# Editing an antibody Fv against a DUF982 domain-containing protein

The target, a DUF982 domain-containing protein from an Alphaproteobacteria bacterium: MVWHGWEPDPITDPAASDVLAAYEAATEAHLPTVDCYLAGVEAWHRAHPDQSGPYARKQAVAVILGAKVSLRIPDE

The starting antibody Fv: VH: QVQLVQSGAEVKKPGASVKVSCKAFGYRFLVHDIHWVRQAPGQGLEWVGWIYPFFGDTNYAQKFQGRVTMTRDTSISTAYMELSRLRSDDTAVYYCAREDDDTGGLDIWGQGTMVTVSS VL: DIQMTQSPSSVSASVGDRVTIACRASESINGNLNWYQQRPGKAPQLLIYAASSLQSGVPSRFSGSGSGTDFTLTINSLQPEDFATYYCQQSYDEPYTFGGGTKLEIK

A model of the two together, with the target as the first chain:
């Protein structure tokens, strides 16, 4: 399945919360950064087993990076 | 130093199978797709497929569907391509290459493995 | 499958010349086009990605342009090490097809 053109924002997908929970749990376990991201990728793919691994990777990374930007509040 | 190192040349008879290995060095093997690309003597490049090491899922060009199997062993950072029911027009150099996820380009290539299929 | 057509299939040129190689996709690939250089007996090397972005370590005499279906690779002031075969590849839709190649030979 190849998706081009328009795609929904991955943060709106129900899997987004599973991705963030898996990422955070791996971070709390002090895993290397790459492994924290891979935990998120696995969570997305579990929720969407029909999607390809590379697609799940892109979606999960977008969710995690989006959450990091949203949680950063400047002290100004 | 980032590199991909492939197994040595193979000579096979028609109907046999070949399995080429591709060992990754200097980067996190699980993160990048590995593509396989072949080149018959004097000919251009032909895309065979990819494997994503983390899940082991694959995508093959239709021409190879049913004859190619791509696998990996994450414990030794090695990808494999097996091509079965070989015929003379499978004679080619087989390359593995890493995809740079940010660019979509194949930025690191193995040295190539010559597979010769002859009677 | 998206077909990639390169032209010319070969070109003869001298050191110092400017060379332009064309690549056409059978349908729009937006900007998802890569260029590779292959020297005799060697694996291909990435030159250009995303139609016009220069890969790290590639000399500035190489440039790429185009979008949609029509793309070009330009080599300004050709050097001896540039005599090689050049391939385009689309990375838009699987299978990620290559063009037929353009062999650049010394005149």
């Amino acid at each position: 399945m190849v998706w081009h053109g328009w795609e929904p924002d991955p943060i709106t997908d129900p899997a987004a919360s599973d991705v963030l929970a898996a990422y955070e749990a791996a971070t709390e376990a002090h895993l290397p950064t790459v492994d924290c991201y891979l935990a998120g990728v696995e969570a997305w793919h579990r929720a969407h087993p029909d999607q390809s691994g590379p697609y799940a990777r892109k979606q999960a990374v977008a969710v995690i990076l989006g959450a990091k930007v949203s949680l950063r509040i400047p002290d100004e | 130093q980032v590199q991909l190192v492939q197994s040595g040349a193979e000579v096979k008879k028609p109907g046999a199978s070949v399995k080429v290995s591709c060992k990754a060095f200097g980067y996190r093997f699980l993160v990048h797709d590995i593509h396989w690309v072949r080149q018959a003597p004097g000919q251009g490049l032909e895309w065979v497929g990819w494997i994503y090491p983390f899940f082991g899922d694959t995508n093959y060009a239709q021409k190879f569907q049913g004859r190619v199997t791509m696998t990996r062993d994450t414990s030794i950072s090695t990808a494999y391509m097996e091509l079965s029911r070989l015929r003379s027009d499978d004679t080619a150099v087989y390359y593995c290459a890493r995809e740079d996820d940010d660019t979509g380009g194949l930025d690191i290539w193995g040295q190539g493995t010559m597979v010769t299929v002859s009677s | 499958d998206i077909q990639m057509t390169q032209s010319p299939s070969s070109v003869s040129a001298s050191v110092g010349d400017r060379v332009t190689i064309a690549c056409r996709a059978s349908e729009s690939i937006n900007g998802n086009l890569n260029w590779y250089q292959q020297r005799p007996g060697k694996a291909p090397q990435l030159l250009i990605y995303a139609a016009s972005s220069l890969q790290s370590g590639v000399p500035s005499r190489f440039s790429g342009s185009g979008s949609g279906t029509d793309f070009t690779l330009t080599i300004n002031s050709l050097q001896p090490e540039d005599f090689a075969t050049y391939y385009c590849q689309q990375s838009y839709d699987e299978p990620y097809t290559f063009g037929g190649g353009t062999k650049l030979e010394i005149k």

Binder residues carry H: for the heavy chain or L: for the light chain, and target residues have no prefix. Numbering is sequential along each chain.

The site is largely helical. It offers nonpolar surface at V34, L38, V41 and P54, backbone at G53, and polar or charged side chains at D35, E42, H45, R57 and K58. The starting Fv meets it with the heavy-chain loops, while CDR-L3 touches the target's V2 and H4.

Every structure here, and every gain, loss or tie, is computed rather than measured. Each round edits the best design so far, called the reference.

## Round 1: H:D57V

What does H:D57V do to the strength of the complex?

It is predicted to weaken it greatly. In CDR-H2, H:D57 hydrogen-bonds to the backbone of G53. A valine side chain cannot make that bond, which may be why the variant has no reliable placement on the target. The starting design remains the reference.

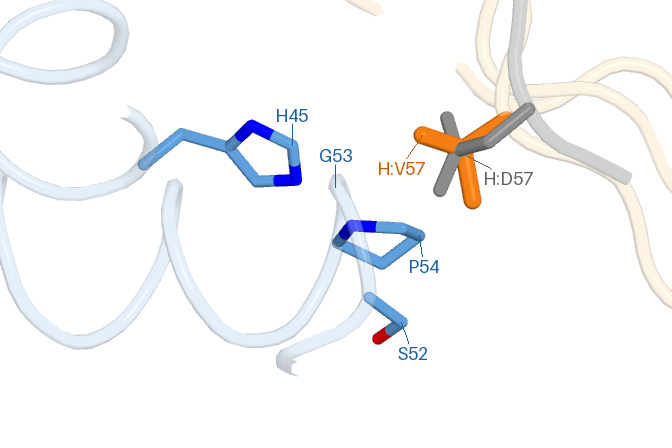
H:D57V overlaid on the reference pose, with the old side chain gray, the new one orange, and target residues H45, S52, G53 and P54 blue. The close-ups each come from a single predicted structure, whose polar contacts are dashed; the discussion ignores those that don't recur across predictions.

## Round 2: H:V31A

Is the H:V31A version a better binder than the reference?

Yes, it is predicted to be better. In CDR-H1, H:V31 rests against V34, whereas alanine only grazes V34, L38 and R57, and neighboring H:L30 loses its packing against L38. Lighter contact does not readily explain a gain, though a smaller side chain may let the loop settle more comfortably. H:V31A is carried forward.

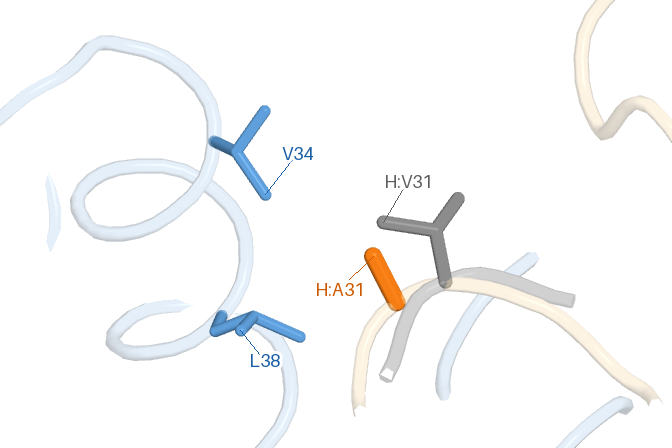
H:V31A beside target residues V34 and L38.

## Round 3: L:G31N

Is this binder improved by L:G31N?

It appears not; predicted binding stays about the same. Neither glycine nor asparagine at this CDR-L1 position keeps a contact with the target, so the added amide seems to have no partner. The edit is not kept.

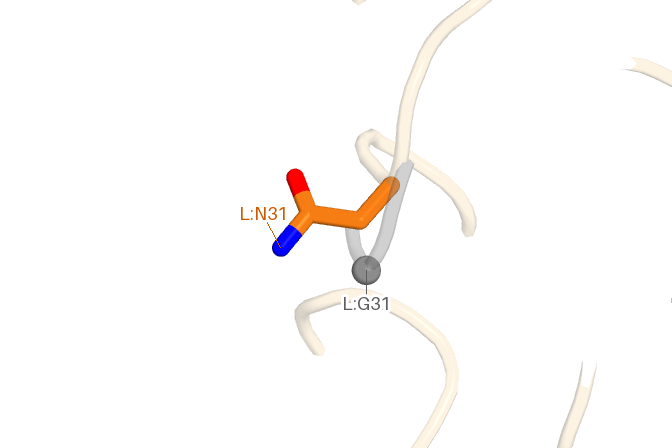
L:G31N, with no target residue near enough to draw.

## Round 4: L:G31N and L:Y92N

Is binding impaired by L:G31N together with L:Y92N?

No, it is predicted to be preserved. Position L:31 again makes no lasting contact. L:Y92, in CDR-L3, touches the target's H4 in the starting design but has no steady partner in the current reference, and asparagine merely brushes V2. Both positions seem peripheral, and the reference stays as it is.

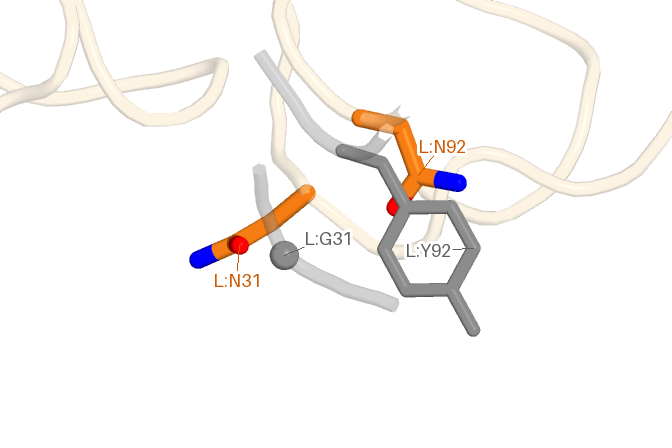
L:G31N and L:Y92N, with no target residue near enough to draw.

## Round 5: H:D33K and H:F55D

Do H:D33K and H:F55D reduce the binder's affinity for the target?

Yes, predicted affinity falls sharply. In the reference, H:D33 of CDR-H1 lies against P54 and forms a salt bridge with R57, while H:F55 of CDR-H2 covers V41, H45 and G53. The variant cannot be placed with confidence. Lysine would face a like charge and aspartate would remove an aromatic surface, so either could be responsible. Neither is kept.

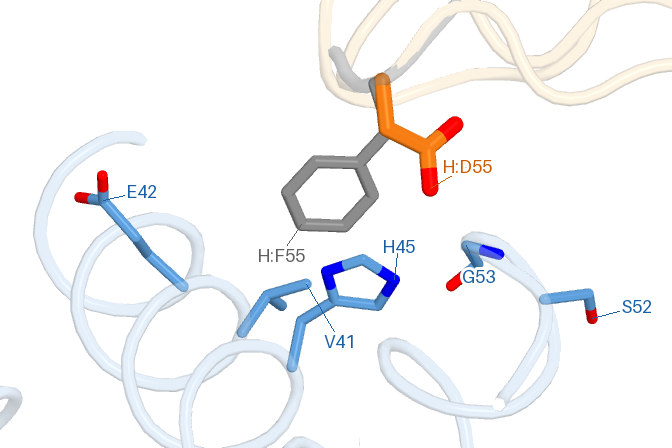
H:F55D overlaid on the reference pose, near V41, E42, H45 and G53.

## Round 6: H:F55D

Is H:F55D alone expected to increase affinity?

No; a large decrease is expected. The phenyl ring lies over V41, H45 and G53, and with aspartate no dependable pose emerges. A short carboxylate probably covers this patch poorly and may be repelled by nearby E42. This edit is enough for a loss like that of round 5, leaving the effect of H:D33K unresolved. The reference keeps H:F55.

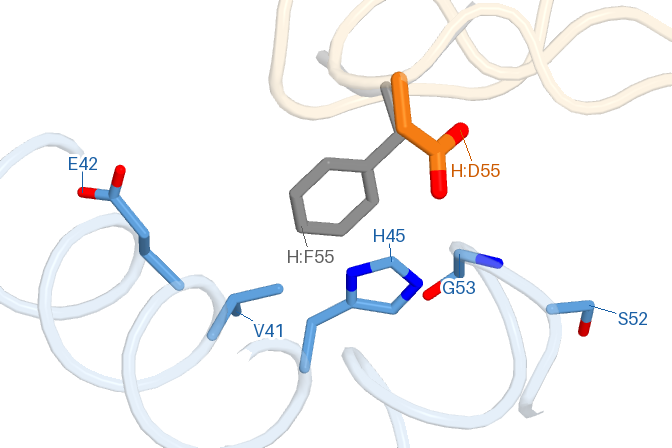
H:F55D on the reference pose, with V41, E42, H45, S52 and G53.

## Round 7: H:R28K and H:D33F

What do H:R28K and H:D33F do to the strength of the complex?

They weaken the modelled complex severely. H:R28, in CDR-H1, leans on V34 and pairs with D35, while H:D33 meets P54 and pairs with R57. Lysine keeps the positive charge with less reach, and phenylalanine swaps an acid for uncharged bulk. Disrupted salt bridges are a plausible cause, but the pose is uncertain and the edits cannot be separated. Both are dropped.

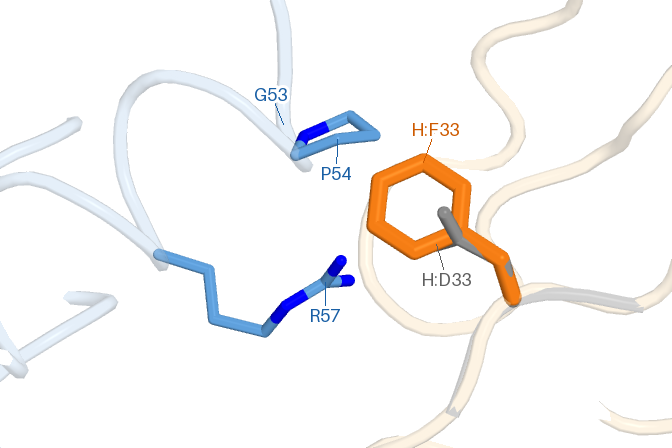
H:D33F overlaid on the reference pose, near G53, P54 and R57.

## Round 8: H:Y52F and H:D101E

Does the version with H:Y52F and H:D101E bind better than the reference?

No, it is predicted to be a far poorer binder. H:Y52 of CDR-H2 sits against G53, P54 and R57, and H:D101 of CDR-H3 packs against R57 and forms a salt bridge with it. One edit removes only a hydroxyl and the other adds only a methylene, yet no convincing pose remains. The geometry around R57 may be exacting, though which edit matters is unknown. The reference stands.

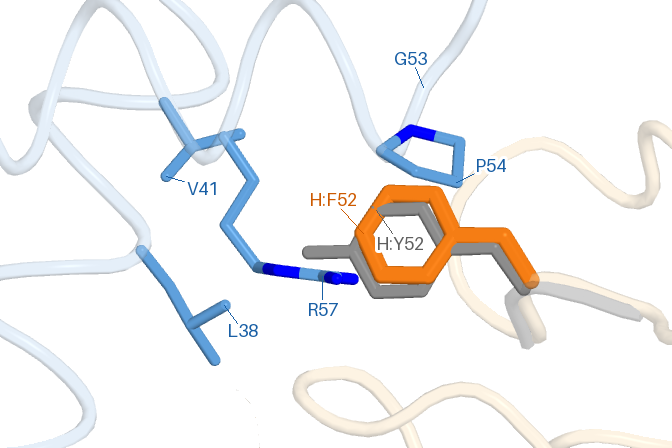
H:Y52F on the reference pose, with L38, V41, G53, P54 and R57.

## Round 9: H:F54I

Is this binder improved by H:F54I?

It appears not; computed binding worsens greatly. H:F54, in CDR-H2, spreads across L38, V41 and E42, whereas the isoleucine variant has no trustworthy placement. Isoleucine is also hydrophobic, so this helical face probably needs the breadth and flatness of a ring. The phenylalanine stays.

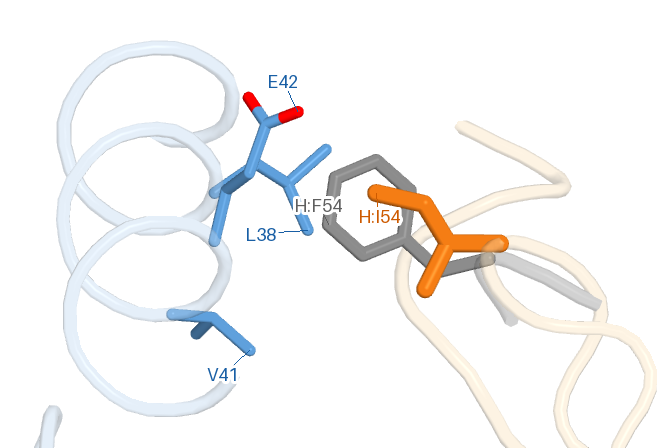
H:F54I overlaid on the reference pose, near L38, V41 and E42.

## Round 10: H:Y52A and H:F55R

Is binding impaired by H:Y52A and H:F55R?

Yes, it is predicted to be badly impaired. H:Y52 packs against G53, P54 and R57, and H:F55 against V41, H45 and G53. Alanine would leave a gap, and arginine would put a flexible, charged group on a partly nonpolar patch. The variant's pose is too uncertain to confirm either idea, and neither edit is retained.

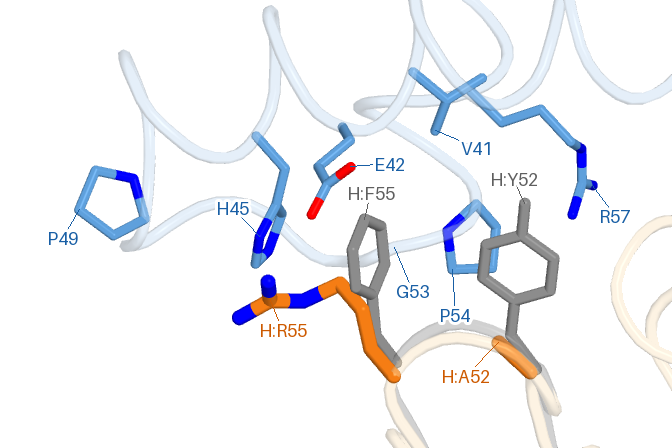
H:Y52A and H:F55R on the reference pose, near V41, E42, H45, G53, P54 and R57.

## Round 11: H:L30W

Does H:L30W reduce the binder's affinity for the target?

Yes, computed affinity drops steeply. In the reference, H:L30 of CDR-H1 only skims L38, and with tryptophan the Fv finds no clear seat. The indole may be too large for the space or may distort the loop, since a light contact need not mean spare room. The leucine stays.

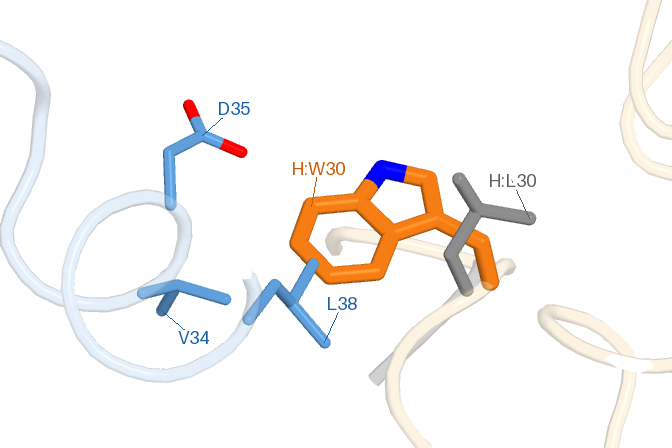
H:L30W overlaid on the reference pose, near V34, D35 and L38.

## Round 12: H:W50F

Is H:W50F expected to increase affinity?

No; a large decrease is expected. H:W50, in CDR-H2, rests on P54, and proline rings generally sit well against aromatic faces. The smaller phenyl ring may not reach far enough, though the variant gives no reliable pose in which to check. The tryptophan is retained.

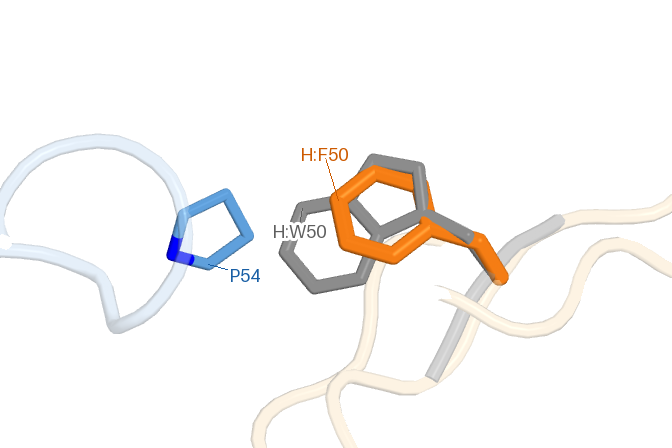
H:W50F on the reference pose, beside P54.

## Round 13: H:E99Y and L:Y92N

What do H:E99Y and L:Y92N do to the strength of the complex?

They are predicted to strengthen it greatly. In CDR-H3, H:E99 just reaches R57, and tyrosine lightly touches both R57 and K58. Position L:92 has no steady target contact before or after.

Such faint contacts do not explain so large a gain. Tyrosine might support the loop, or ease the crowding of negative charge near H:D33 and H:D101. The tie in round 4, which includes L:Y92N, points toward H:E99Y, but neither edit is tested alone, so the gain belongs to the pair. Both join H:V31A in the new reference.

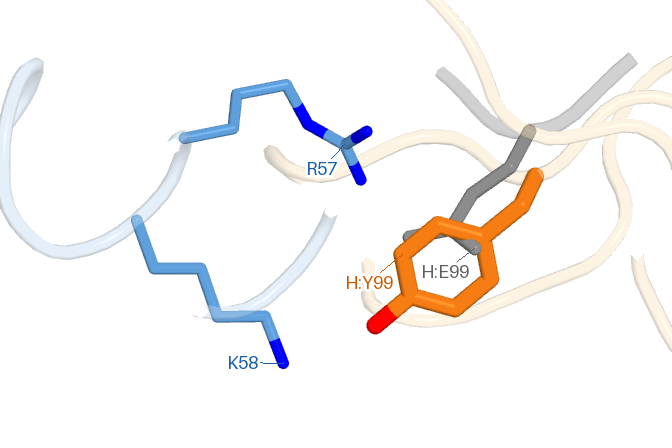
H:E99Y beside target residues R57 and K58.

## Round 14: H:Y52R and H:Y99S

Is the version with H:Y52R and H:Y99S a better binder than the reference?

No, it is predicted to be much poorer. H:Y52 lies against G53, P54 and R57, where arginine would bring like charges together. Serine removes the ring that grazes R57 and K58. Either change could contribute to the lack of a well-defined pose, and both tyrosines stay.

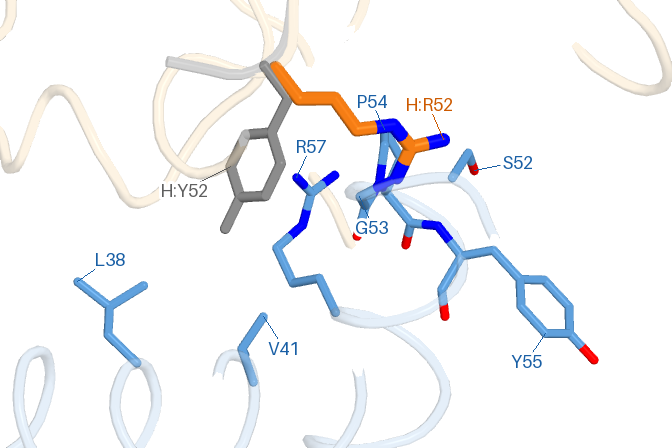
H:Y52R overlaid on the reference pose, near L38, V41, G53, P54 and R57.

## Round 15: H:D33K and H:F55D

Is the current reference improved by H:D33K and H:F55D?

It appears not; predicted binding is far worse. Here H:D33 still meets P54 and pairs with R57, and H:F55 covers V41, E42, H45 and G53. As in round 5, the variant cannot be reliably placed, which suggests that the edits gained since then cannot make up for these contacts. The reference is unchanged.

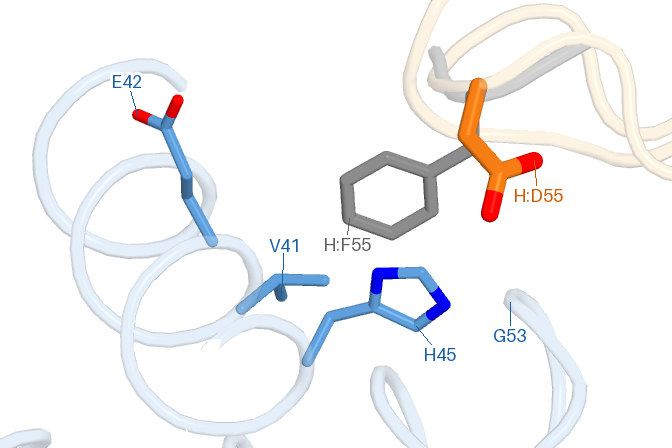
H:F55D on the reference pose, beside V41, E42, H45 and G53.

## Round 16: H:F54I and H:D57S

Is binding impaired by H:F54I and H:D57S?

Yes, modelled binding is heavily impaired. The edits replace the ring over L38, V41 and E42 and the carboxylate bonded to the G53 backbone, and the resulting pose is doubtful. Serine can form hydrogen bonds but has a shorter reach. Because H:F54I alone gives a large loss in round 9, little can be concluded about serine. Neither edit is kept.

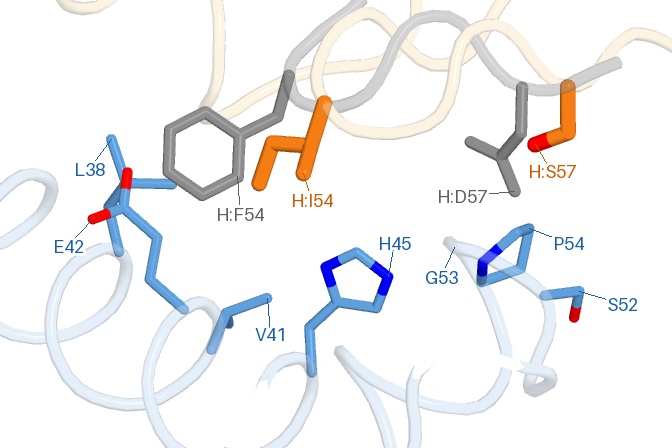
H:F54I and H:D57S with L38, V41, E42, H45, S52, G53 and P54.

## Round 17: H:F55Y

Does H:F55Y reduce the binder's affinity for the target?

Yes, it greatly reduces predicted affinity. Phenylalanine packs against V41, E42, H45 and G53, while tyrosine keeps H45 and G53 but loses V41 and E42. The added hydroxyl may be hard to fit or bury, shifting the ring away from that part of the helix. The edit is dropped.

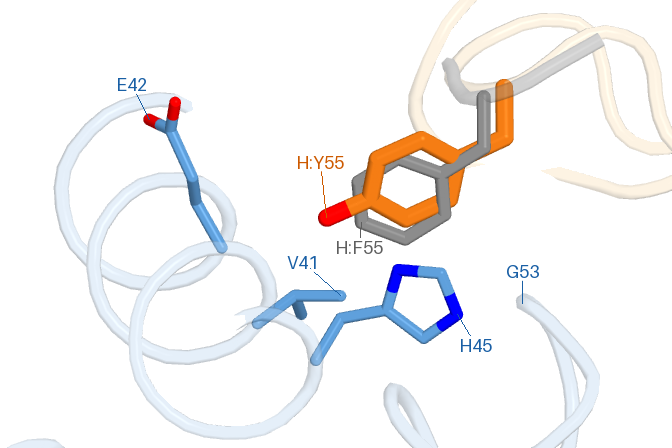
H:F55Y beside V41, E42, H45 and G53.

## The resulting design

Which design ranks highest overall?

It is the reference from round 13, carrying H:V31A, H:E99Y and L:Y92N. It is predicted to bind far better than the start, and its interface is modelled with confidence.

Its sequence: VH: QVQLVQSGAEVKKPGASVKVSCKAFGYRFLAHDIHWVRQAPGQGLEWVGWIYPFFGDTNYAQKFQGRVTMTRDTSISTAYMELSRLRSDDTAVYYCARYDDDTGGLDIWGQGTMVTVSS VL: DIQMTQSPSSVSASVGDRVTIACRASESINGNLNWYQQRPGKAPQLLIYAASSLQSGVPSRFSGSGSGTDFTLTINSLQPEDFATYYCQQSNDEPYTFGGGTKLEIK

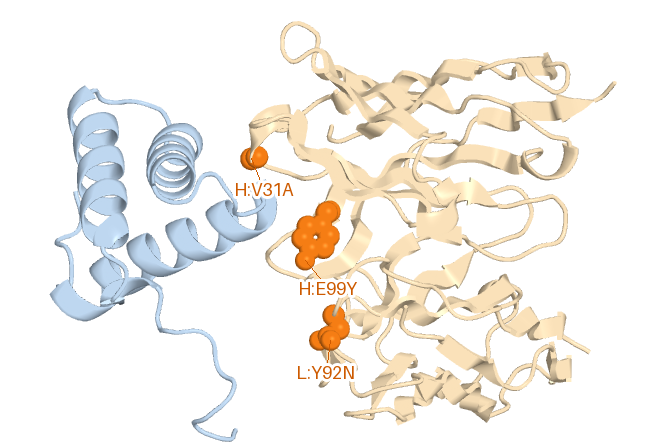
The whole final complex, with the target pale blue, the binder pale orange, and the side chains that differ from the start as orange spheres.

## What does this target want from a binder?

The predictions favor a heavy-chain interface centered on the aromatic rings of CDR-H2. H:W50 rests on P54, H:Y52 on G53, P54 and R57, H:F54 on L38, V41 and E42, and H:F55 on V41, E42, H45 and G53. The exact ring appears to matter, since H:W50F, H:F54I and H:F55Y each bring a large predicted loss alone.

Around these rings, the favored design has matched polar partners: H:D57 for the G53 backbone, H:D33 and H:D101 for R57, and H:R28 for D35. Of these, only H:D57 is edited alone, so the case for the salt bridges is less direct. At the edges, the predictions favor a small alanine at H:31, and tyrosine at H:99 in combination with L:N92. The light chain appears to add little direct contact.

They argue against an acid or a hydroxyl on the patch under H:F55, valine at H:57, and tryptophan's bulk at H:30. With less certainty, because the edits come in pairs, they also argue against placing positive charge next to R57.